User: The target is the lichenan-specific phosphotransferase enzyme IIA component from bacteria: MSVEEISFQIILYGGNARTLAMEAMKHAKASEFELAEQKIEEANEEMSKAHRYQTDLIQGEIRGEEVELRLLLIHAQDHLMNAITVIDLAQEVIELHKKINLSKGDYYVKS

The starting design is a 93-residue minibinder: DEELDRARRRFEEKRRRYEELRARAEGGGDGEEAYRAARELADAAREVVLVLLPIFSRARKAGDRERLRESRRLLLQTLAVAEEVSDFIANFN

Predicted complex (target, then binder):
């Protein structure tokens, strides 16, 4: 698979992962924690695909394969790093909203 | 390619619907329809990209410069739309 093909894959899967993580935080803000966790799981699945393509690129470079540096590859790295960061922060935000919701719910028992 | 043509028609339909509903939302309407249309457009863009990637790969391996150039153009255009829509979804309140 060429560097250009790898770059398209990383952009696709990395972008999807970031969007899913952002949606997870919106669900958490609305106290929809099961949906928030489902969105994080989906984001992690997409991120695993992007990371696999990134790993293929790095392994090729370790073997001495020349990696053609183009603007598209740089853009793909931006998507990858943004997705990683947003997923990590989204998980923290979800936990904060759970704590906030628990302090509200201590007064009322929900079934 | 019938699969590509079908995927592109669906993508174009979803894009038109998204743009229409986004314009209504910007005019003071409820944004929930625009959000759902954005999700559908993102899915359609993903489908087009996934269908285009094997076509791009085969054109590169075959040395078919015209098909390579055209598939690259379509990939870049589709990904640009996917990126715009993803930003809309991510920033929706």
């Amino acid at each position: 698979m060429s560097v250009e093909e790898i770059s398209f894959q990383i952009i696709l899967y990395g972008g999807n992962a970031r969007t899913l993580a952002m949606e997870a935080m919106k669900h958490a803000k609305a106290s929809e924690f099961e949906l928030a966790e489902q969105k994080i799981e989906e984001a992690n699945e997409e991120m695993s695909k992007a990371h696999r393509y990134q790993t293929d690129l790095i392994q090729g470079e370790i073997r001495g394969e020349e990696v053609e540096l183009r603007l598209l590859l740089i853009h793909a790295q931006d998507h990858l790093m943004n997705a990683i960061t947003v997923i990590d922060l989204a998980q923290e935000v979800i936990e904060l909203h759970k704590k906030i919701n628990l302090s509200k719910g201590d007064y009322y028992v929900k079934s | 390619d019938e699969e590509l043509d079908r995927a592109r028609r669906r993508f174009e339909e979803k894009r038109r619907r998204y743009e229409e509903l986004r314009a209504r939302a910007e005019g003071g309407g409820d944004g929930e329809e625009a959000y759902r249309a954005a999700r559908e457009l993102a899915d359609a863009a993903r489908e087009v990209v996934l269908v285009l990637l094997p076509i791009f790969s085969r054109a590169r391996k075959a040395g078919d410069r015209e098909r390579l150039r055209e598939s690259r153009r379509l990939l870049l255009q589709t990904l640009a739309v996917a990126e715009e829509v993803s930003d809309f979804i991510a920033n929706f309140n």

Where does it sit?

Reply: Its second and third helices lie along a mostly helical face of the target. There, target Phe8, Ile11 and Leu12 form a hydrophobic patch, with Glu4 and Glu5 toward one end and Glu23 and Lys26 toward the other. All structures and binding effects here are computed, not measured. Each variant is compared with its parent, the best design so far.

User: Would Tyr35Arg make the binder better?

Reply: Probably not; it looks worse in the prediction. Tyr35, on the binder's second helix, hydrogen-bonds to target Glu23. Arginine loses that bond and puts a positive charge near target Lys26, which likely repels it.

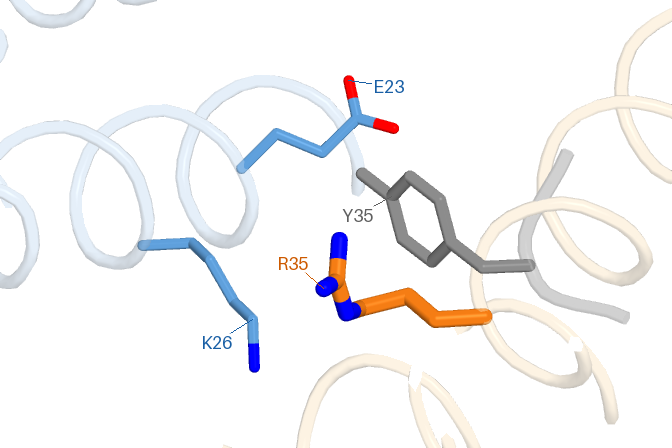
Tyr35Arg beside target Glu23 and Lys26, with the old side chain gray, the new one orange and target residues blue. Only one of the repeated predictions is pictured each time, with dashes for its possible hydrogen bonds; some don't hold up in repeat predictions, and the text doesn't count them.

User: Characterise the effect of Glu83Gln on binding.

Reply: Unfavourable: predicted binding suffers. Glu83, on the binder's third helix, hydrogen-bonds to target His75 and His79, whereas the neutral amide reaches only His79. The backbone at binder Ala90 and Phe92 also lets go of target Lys26.

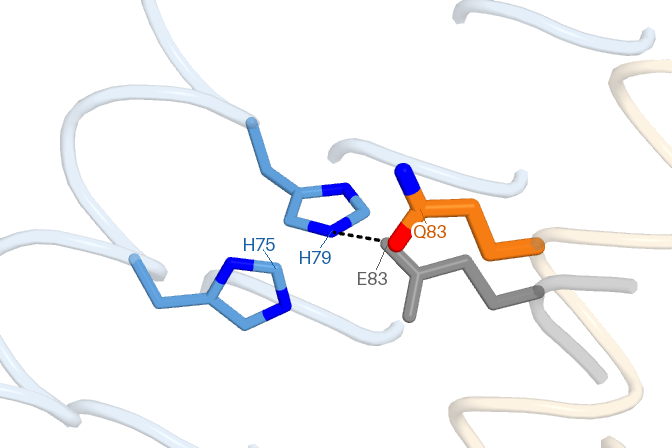
Glu83Gln with target His75 and His79.

User: Does Ala82His strengthen or weaken the complex?

Reply: It is predicted to strengthen it, and this variant becomes the parent. Alanine at this third-helix position makes no lasting contact, while histidine rests against target Leu12 and Asn16. The ring probably fills space that a methyl group leaves empty.

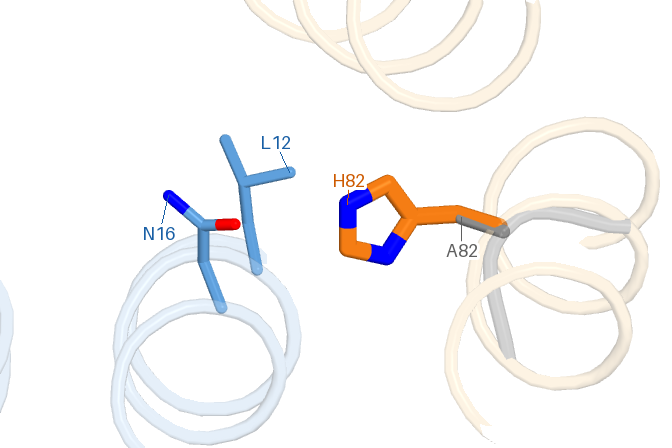
Ala82His with target Leu12 and Asn16.

User: Would Phe56Ile improve the binder?

Reply: Probably not; it is predicted to be far worse. Binder Phe56, on the second helix, spans target Glu4, Glu5 and Phe8. Isoleucine touches only Glu5, suggesting that the ring's reach matters. New polar contacts from binder Arg60 to target Ser2 and Glu4 do not compensate.

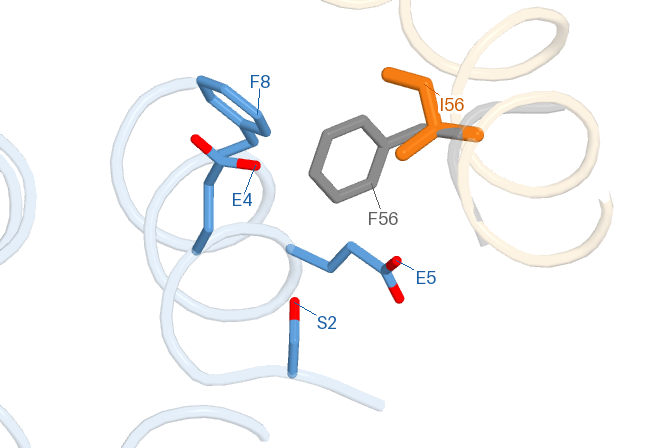
Phe56Ile with target Ser2, Glu4, Glu5 and Phe8.

User: How does Leu79Phe affect binding?

Reply: Very unfavourably: predicted binding suffers greatly. From the third helix, binder Leu79 nestles against target Phe8, Ile11 and Leu12. With phenylalanine, the binder has no reliable placement. The rigid ring may be too bulky here, despite being hydrophobic.

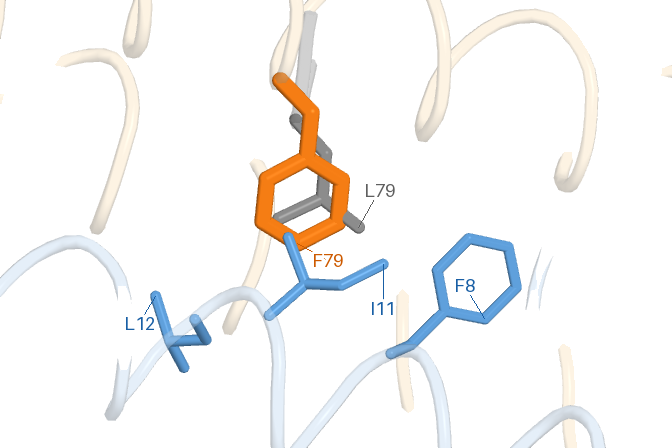
Leu79Phe with target Phe8, Ile11 and Leu12.

User: Do Arg46Leu, Leu53His, Phe56Tyr and Glu83Lys together strengthen or weaken the complex?

Reply: They weaken it severely in the prediction, leaving the binding arrangement uncertain. In the parent, binder Arg46 lies against target Leu12 and Tyr13, and binder Leu53 and Phe56 meet target Phe8. Adding polar groups around that ring could hurt, as could reversing the charge facing the target histidines, but these effects cannot be separated.

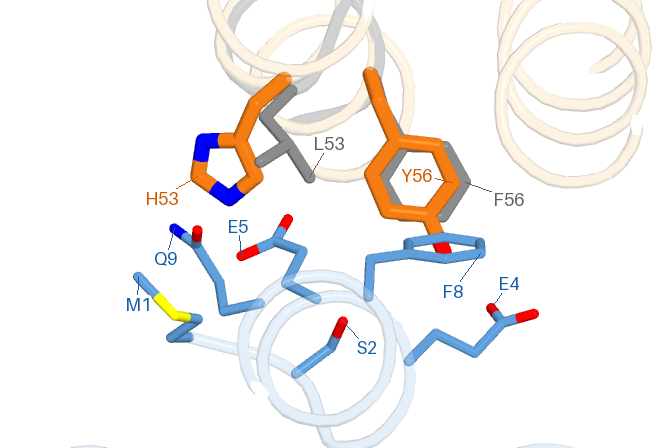
Phe56Tyr and Leu53His, overlaid on the parent's pose, near target Glu4, Glu5, Phe8 and Gln9.

User: Would Arg72Phe make the binder better?

Reply: Probably not; the computed result is far worse. Arg72, on the binder's third helix, forms a salt bridge with target Glu4. Phenylalanine cannot pair with that charge, which may explain why no convincing bound structure emerges.

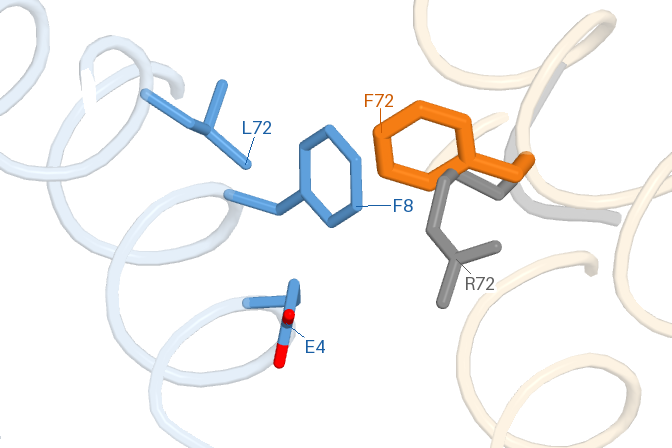
Arg72Phe with target Glu4, Phe8 and Leu72.

User: Characterise the effect of Ser86Asn.

Reply: Favourable: predicted binding improves, and the replacement joins His82 in the parent. Serine on the third helix only grazes target Thr19, while the longer asparagine settles against it. Binder His82 also gains a hydrogen bond to target Asn16, so part of the benefit may be indirect.

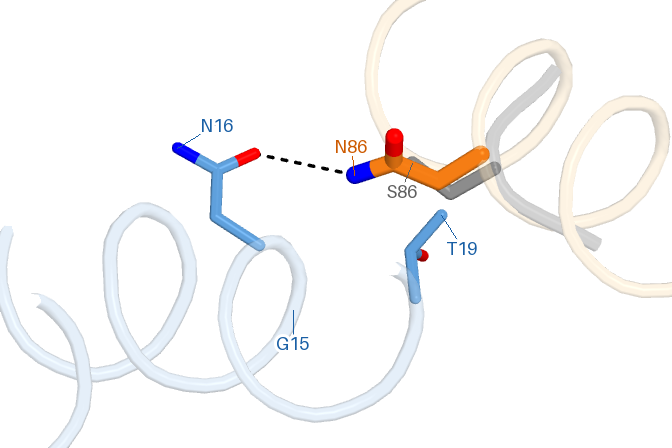
Ser86Asn with target Gly15, Asn16 and Thr19.

User: Does Ser57Tyr strengthen or weaken the complex?

Reply: It weakens the modelled complex. Ser57, on the binder's second helix, hydrogen-bonds to target Glu5. Tyrosine merely leans against that glutamate, probably a poor exchange beside a charged group.

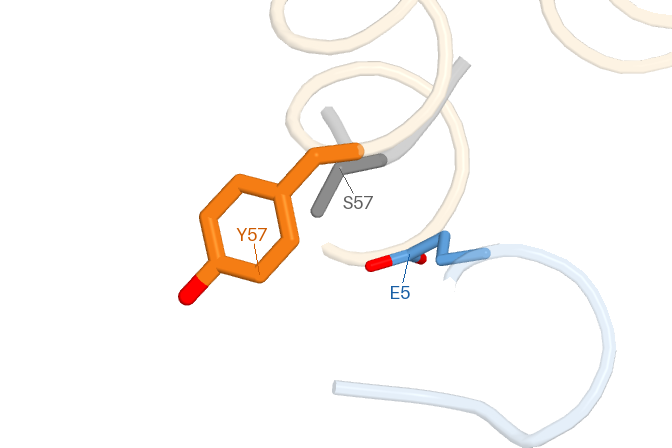
Ser57Tyr with target Glu5.

User: Would combining Arg60Lys, Leu75Phe, Leu79Phe and Glu83Pro help?

Reply: Probably not; the prediction is far worse, with no dependable docking position. The replacements alter binder Arg60, which pairs with target Glu5, both leucines against target Phe8, and the glutamate bonded to target His75. Proline may distort the third helix, though Leu79Phe is already damaging alone.

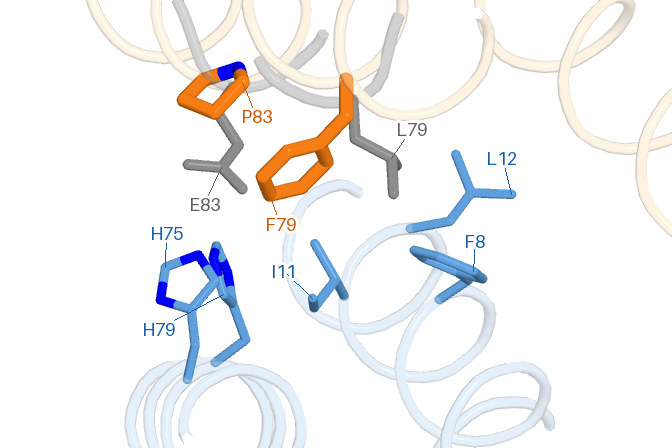
Leu79Phe and Glu83Pro, overlaid on the parent's pose, with target Phe8, Ile11, Leu12, His75 and His79.

User: What is the effect of Tyr35Lys on binding?

Reply: Strongly unfavourable: predicted binding drops sharply. Like arginine, lysine gives up the hydrogen bond to target Glu23 and sits near target Lys26, again suggesting repulsion. A new backbone hydrogen bond between binder Asn86 and target Thr19 does not rescue it.

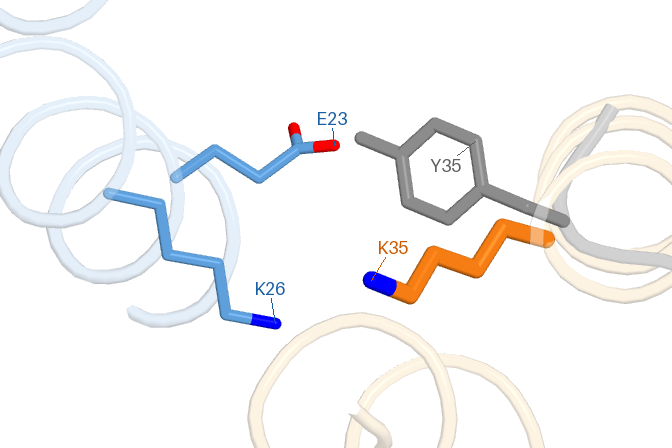
Tyr35Lys with target Glu23 and Lys26.

User: Does Tyr35Ser strengthen or weaken the complex?

Reply: It is expected to weaken it. Serine keeps a hydroxyl but makes no persistent contact with the target. It is probably too short to reach target Glu23 as tyrosine does.

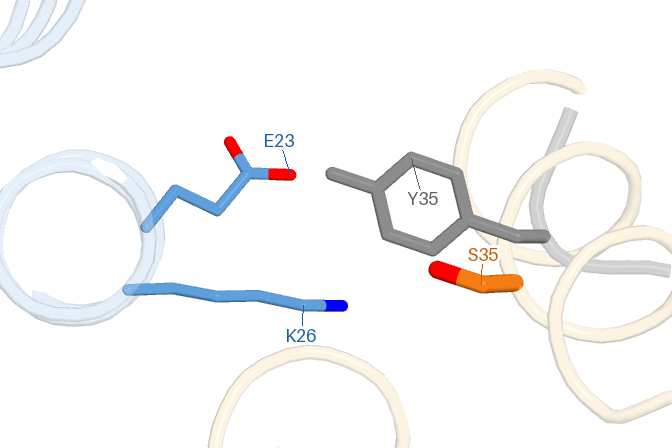
Tyr35Ser with target Glu23 and Lys26.

User: Would His82Trp make the binder better?

Reply: Probably not; it is modelled as worse. Tryptophan spreads across target Ile11, Leu12, Gly15 and Asn16 but lacks histidine's hydrogen bond to Asn16. Binder Phe56, Leu79 and Asn86 also lose their packing with target Phe8, Leu12 and Thr19, respectively. The larger ring seems to gain contact at the expense of the surrounding fit.

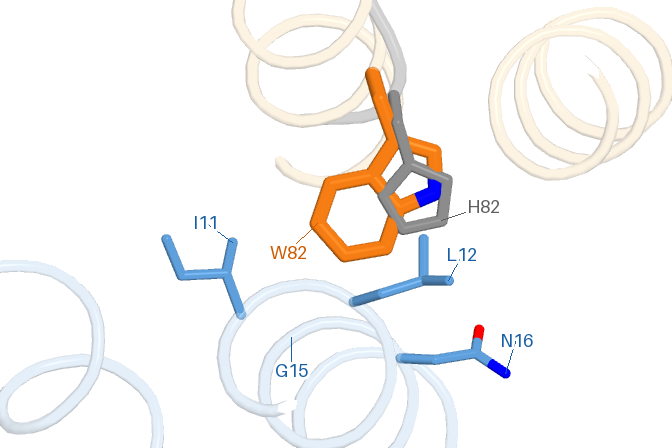
His82Trp with target Ile11, Leu12, Gly15 and Asn16.

User: Characterise the effect of Ile89Glu.

Reply: Very unfavourable: computed binding suffers badly. Ile89, late in the binder's third helix, rests on target Thr19 and Glu23. Glutamate loses that packing and brings a negative charge near Glu23, probably repelling it. Binder Tyr35 loses its bond to the same residue, although binder Glu32 gains a salt bridge with target Lys26.

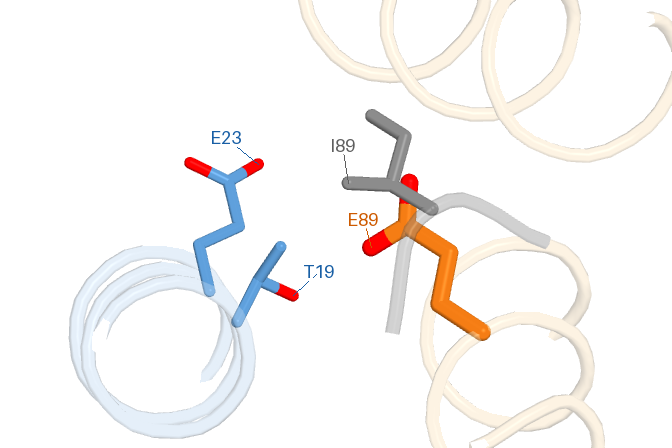
Ile89Glu with target Thr19 and Glu23.

User: Is the complex stronger or weaker with Tyr35Ile?

Reply: Weaker, by prediction. Isoleucine's side chain cannot hydrogen-bond to target Glu23 and finds no other stable contact, so hydrophobic bulk alone appears insufficient here.

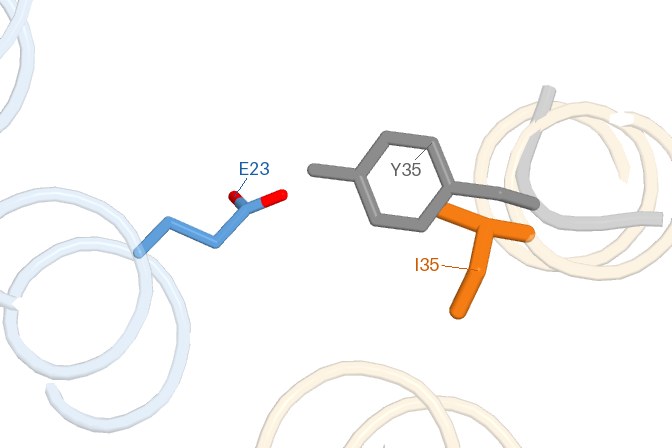
Tyr35Ile with target Glu23.

User: Would Asp43Glu, Arg46Ala, Leu53Ile and Asn91His together improve the binder?

Reply: Probably, yes; the prediction is better, and all four pass into the parent. On the second helix, binder Ala46 still touches target Leu12. It gives up arginine's packing with target Tyr13 and salt bridge to target Glu46, but also removes a positive charge near target Lys49. Binder Ile53 retains contact with target Phe8 and Gln9, binder Glu43 makes no steady contact, and binder His91 only brushes target Arg18 and Lys26. These contacts do not clearly explain the gain, and no single replacement can take the credit.

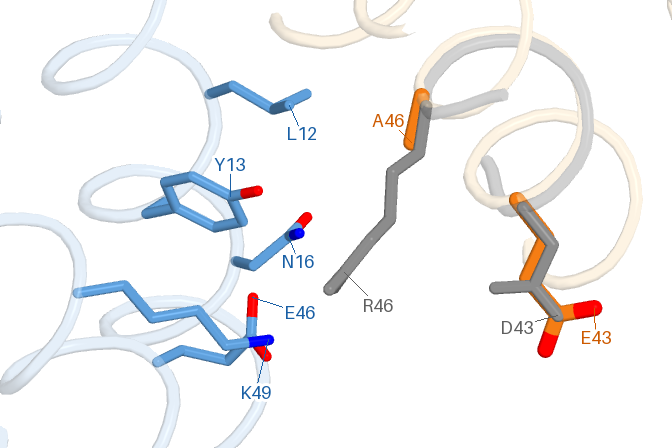
Arg46Ala and Asp43Glu with target Leu12, Tyr13, Asn16, Glu46 and Lys49.

User: How does Leu79Met affect binding?

Reply: Unfavourably: predicted binding declines. Methionine keeps contact with target Phe8 and Ile11 but loses Leu12. Leucine's branched shape probably fits this patch better than a flexible, unbranched chain.

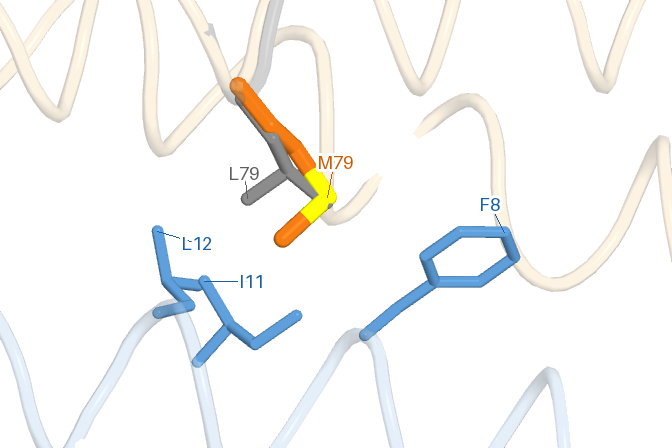
Leu79Met with target Phe8, Ile11 and Leu12.

User: Do Arg39Tyr, Leu79Phe, Ala90Leu and Phe92Gln strengthen or weaken the complex?

Reply: They greatly weaken the modelled complex. Binder Tyr39 trades a salt bridge with target Glu23 for packing, and binder Gln92, in the terminal loop, loses the backbone bond to target Lys26. Binder Phe79 and Leu90 keep their predecessors' partners, but hydrogen bonds from binder Tyr35 and His82 disappear. The damage may therefore be spread across the interface, with no single cause isolated.

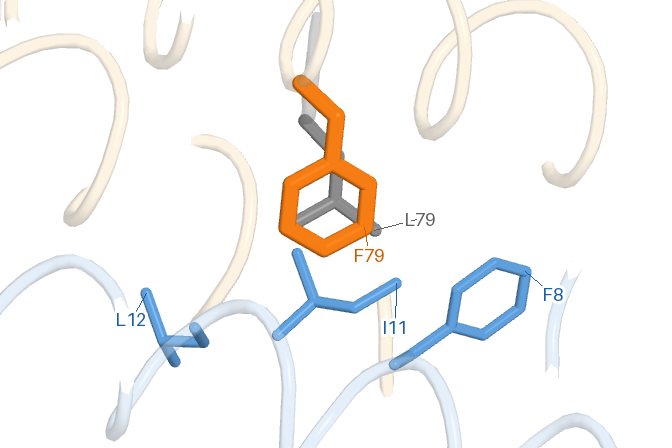
Leu79Phe with target Phe8, Ile11 and Leu12.

User: Would Leu50Tyr, Phe56Val, Leu76Lys and Leu79Phe make the binder better?

Reply: Probably not; the predicted result is far worse, and the binder cannot be placed reliably. In the parent, all four positions border or cover the patch around target Phe8 and Leu12. Losing the ring at binder position 56 and adding one at 79 echo harmful single replacements, though each one's share here is unknown.

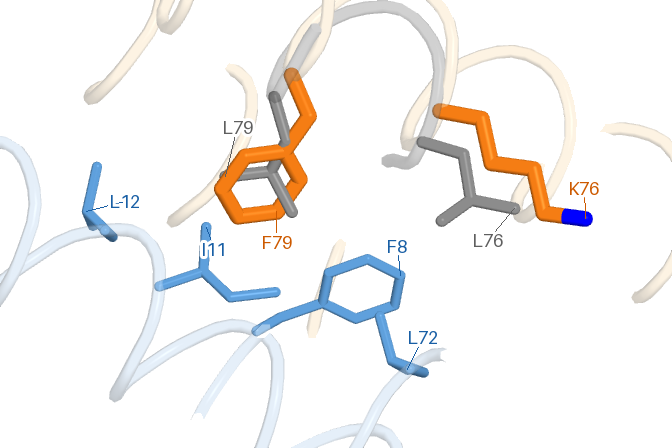
Leu79Phe and Leu76Lys with target Phe8, Ile11, Leu12 and Leu72.

User: Which design is best overall?

Reply: The best is this sequence: DEELDRARRRFEEKRRRYEELRARAEGGGDGEEAYRAARELAEAAAEVVLVLIPIFSRARKAGDRERLRESRRLLLQTLAVHEEVNDFIAHFN

It carries Asp43Glu, Arg46Ala, Leu53Ile, Ala82His, Ser86Asn and Asn91His. It is predicted to be far better than the starting design, and its interface is modelled with confidence.

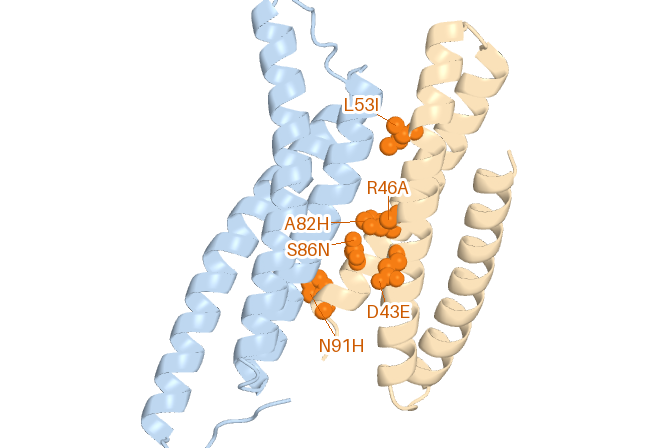
The whole final complex, with the target pale blue, the binder pale orange and side chains that differ from the start as orange spheres.

User: What does this target want from a binder?

Reply: The predictions favour a closely fitted hydrophobic centre over target Phe8, Ile11 and Leu12. That means leucine at binder position 79 and phenylalanine at 56, surrounded by binder Ala46, Val49, Leu50, Ile53 and Leu75. Beside this centre, they favour medium-sized polar side chains: binder His82 and Asn86 both pack against the target and, in the final design, hydrogen-bond to its Asn16.

At the edges, they favour matched partners: binder Arg72 with target Glu4, binder Glu83 with target His75 and His79, and binder Tyr35 with target Glu23. Binder Ile89 supplies uncharged packing against target Thr19 and Glu23. Binder Arg39, Arg60 and Asp87 also form salt bridges, though no variant tests them alone.

On the binder, the predictions argue against positive charge or shorter side chains at 35, negative charge at 89, removing the charge at 72 or 83, and shrinking 56. They also disfavour methionine at 79 and large aromatic rings at 57, 79 or 82, where fit appears to matter more than bulk.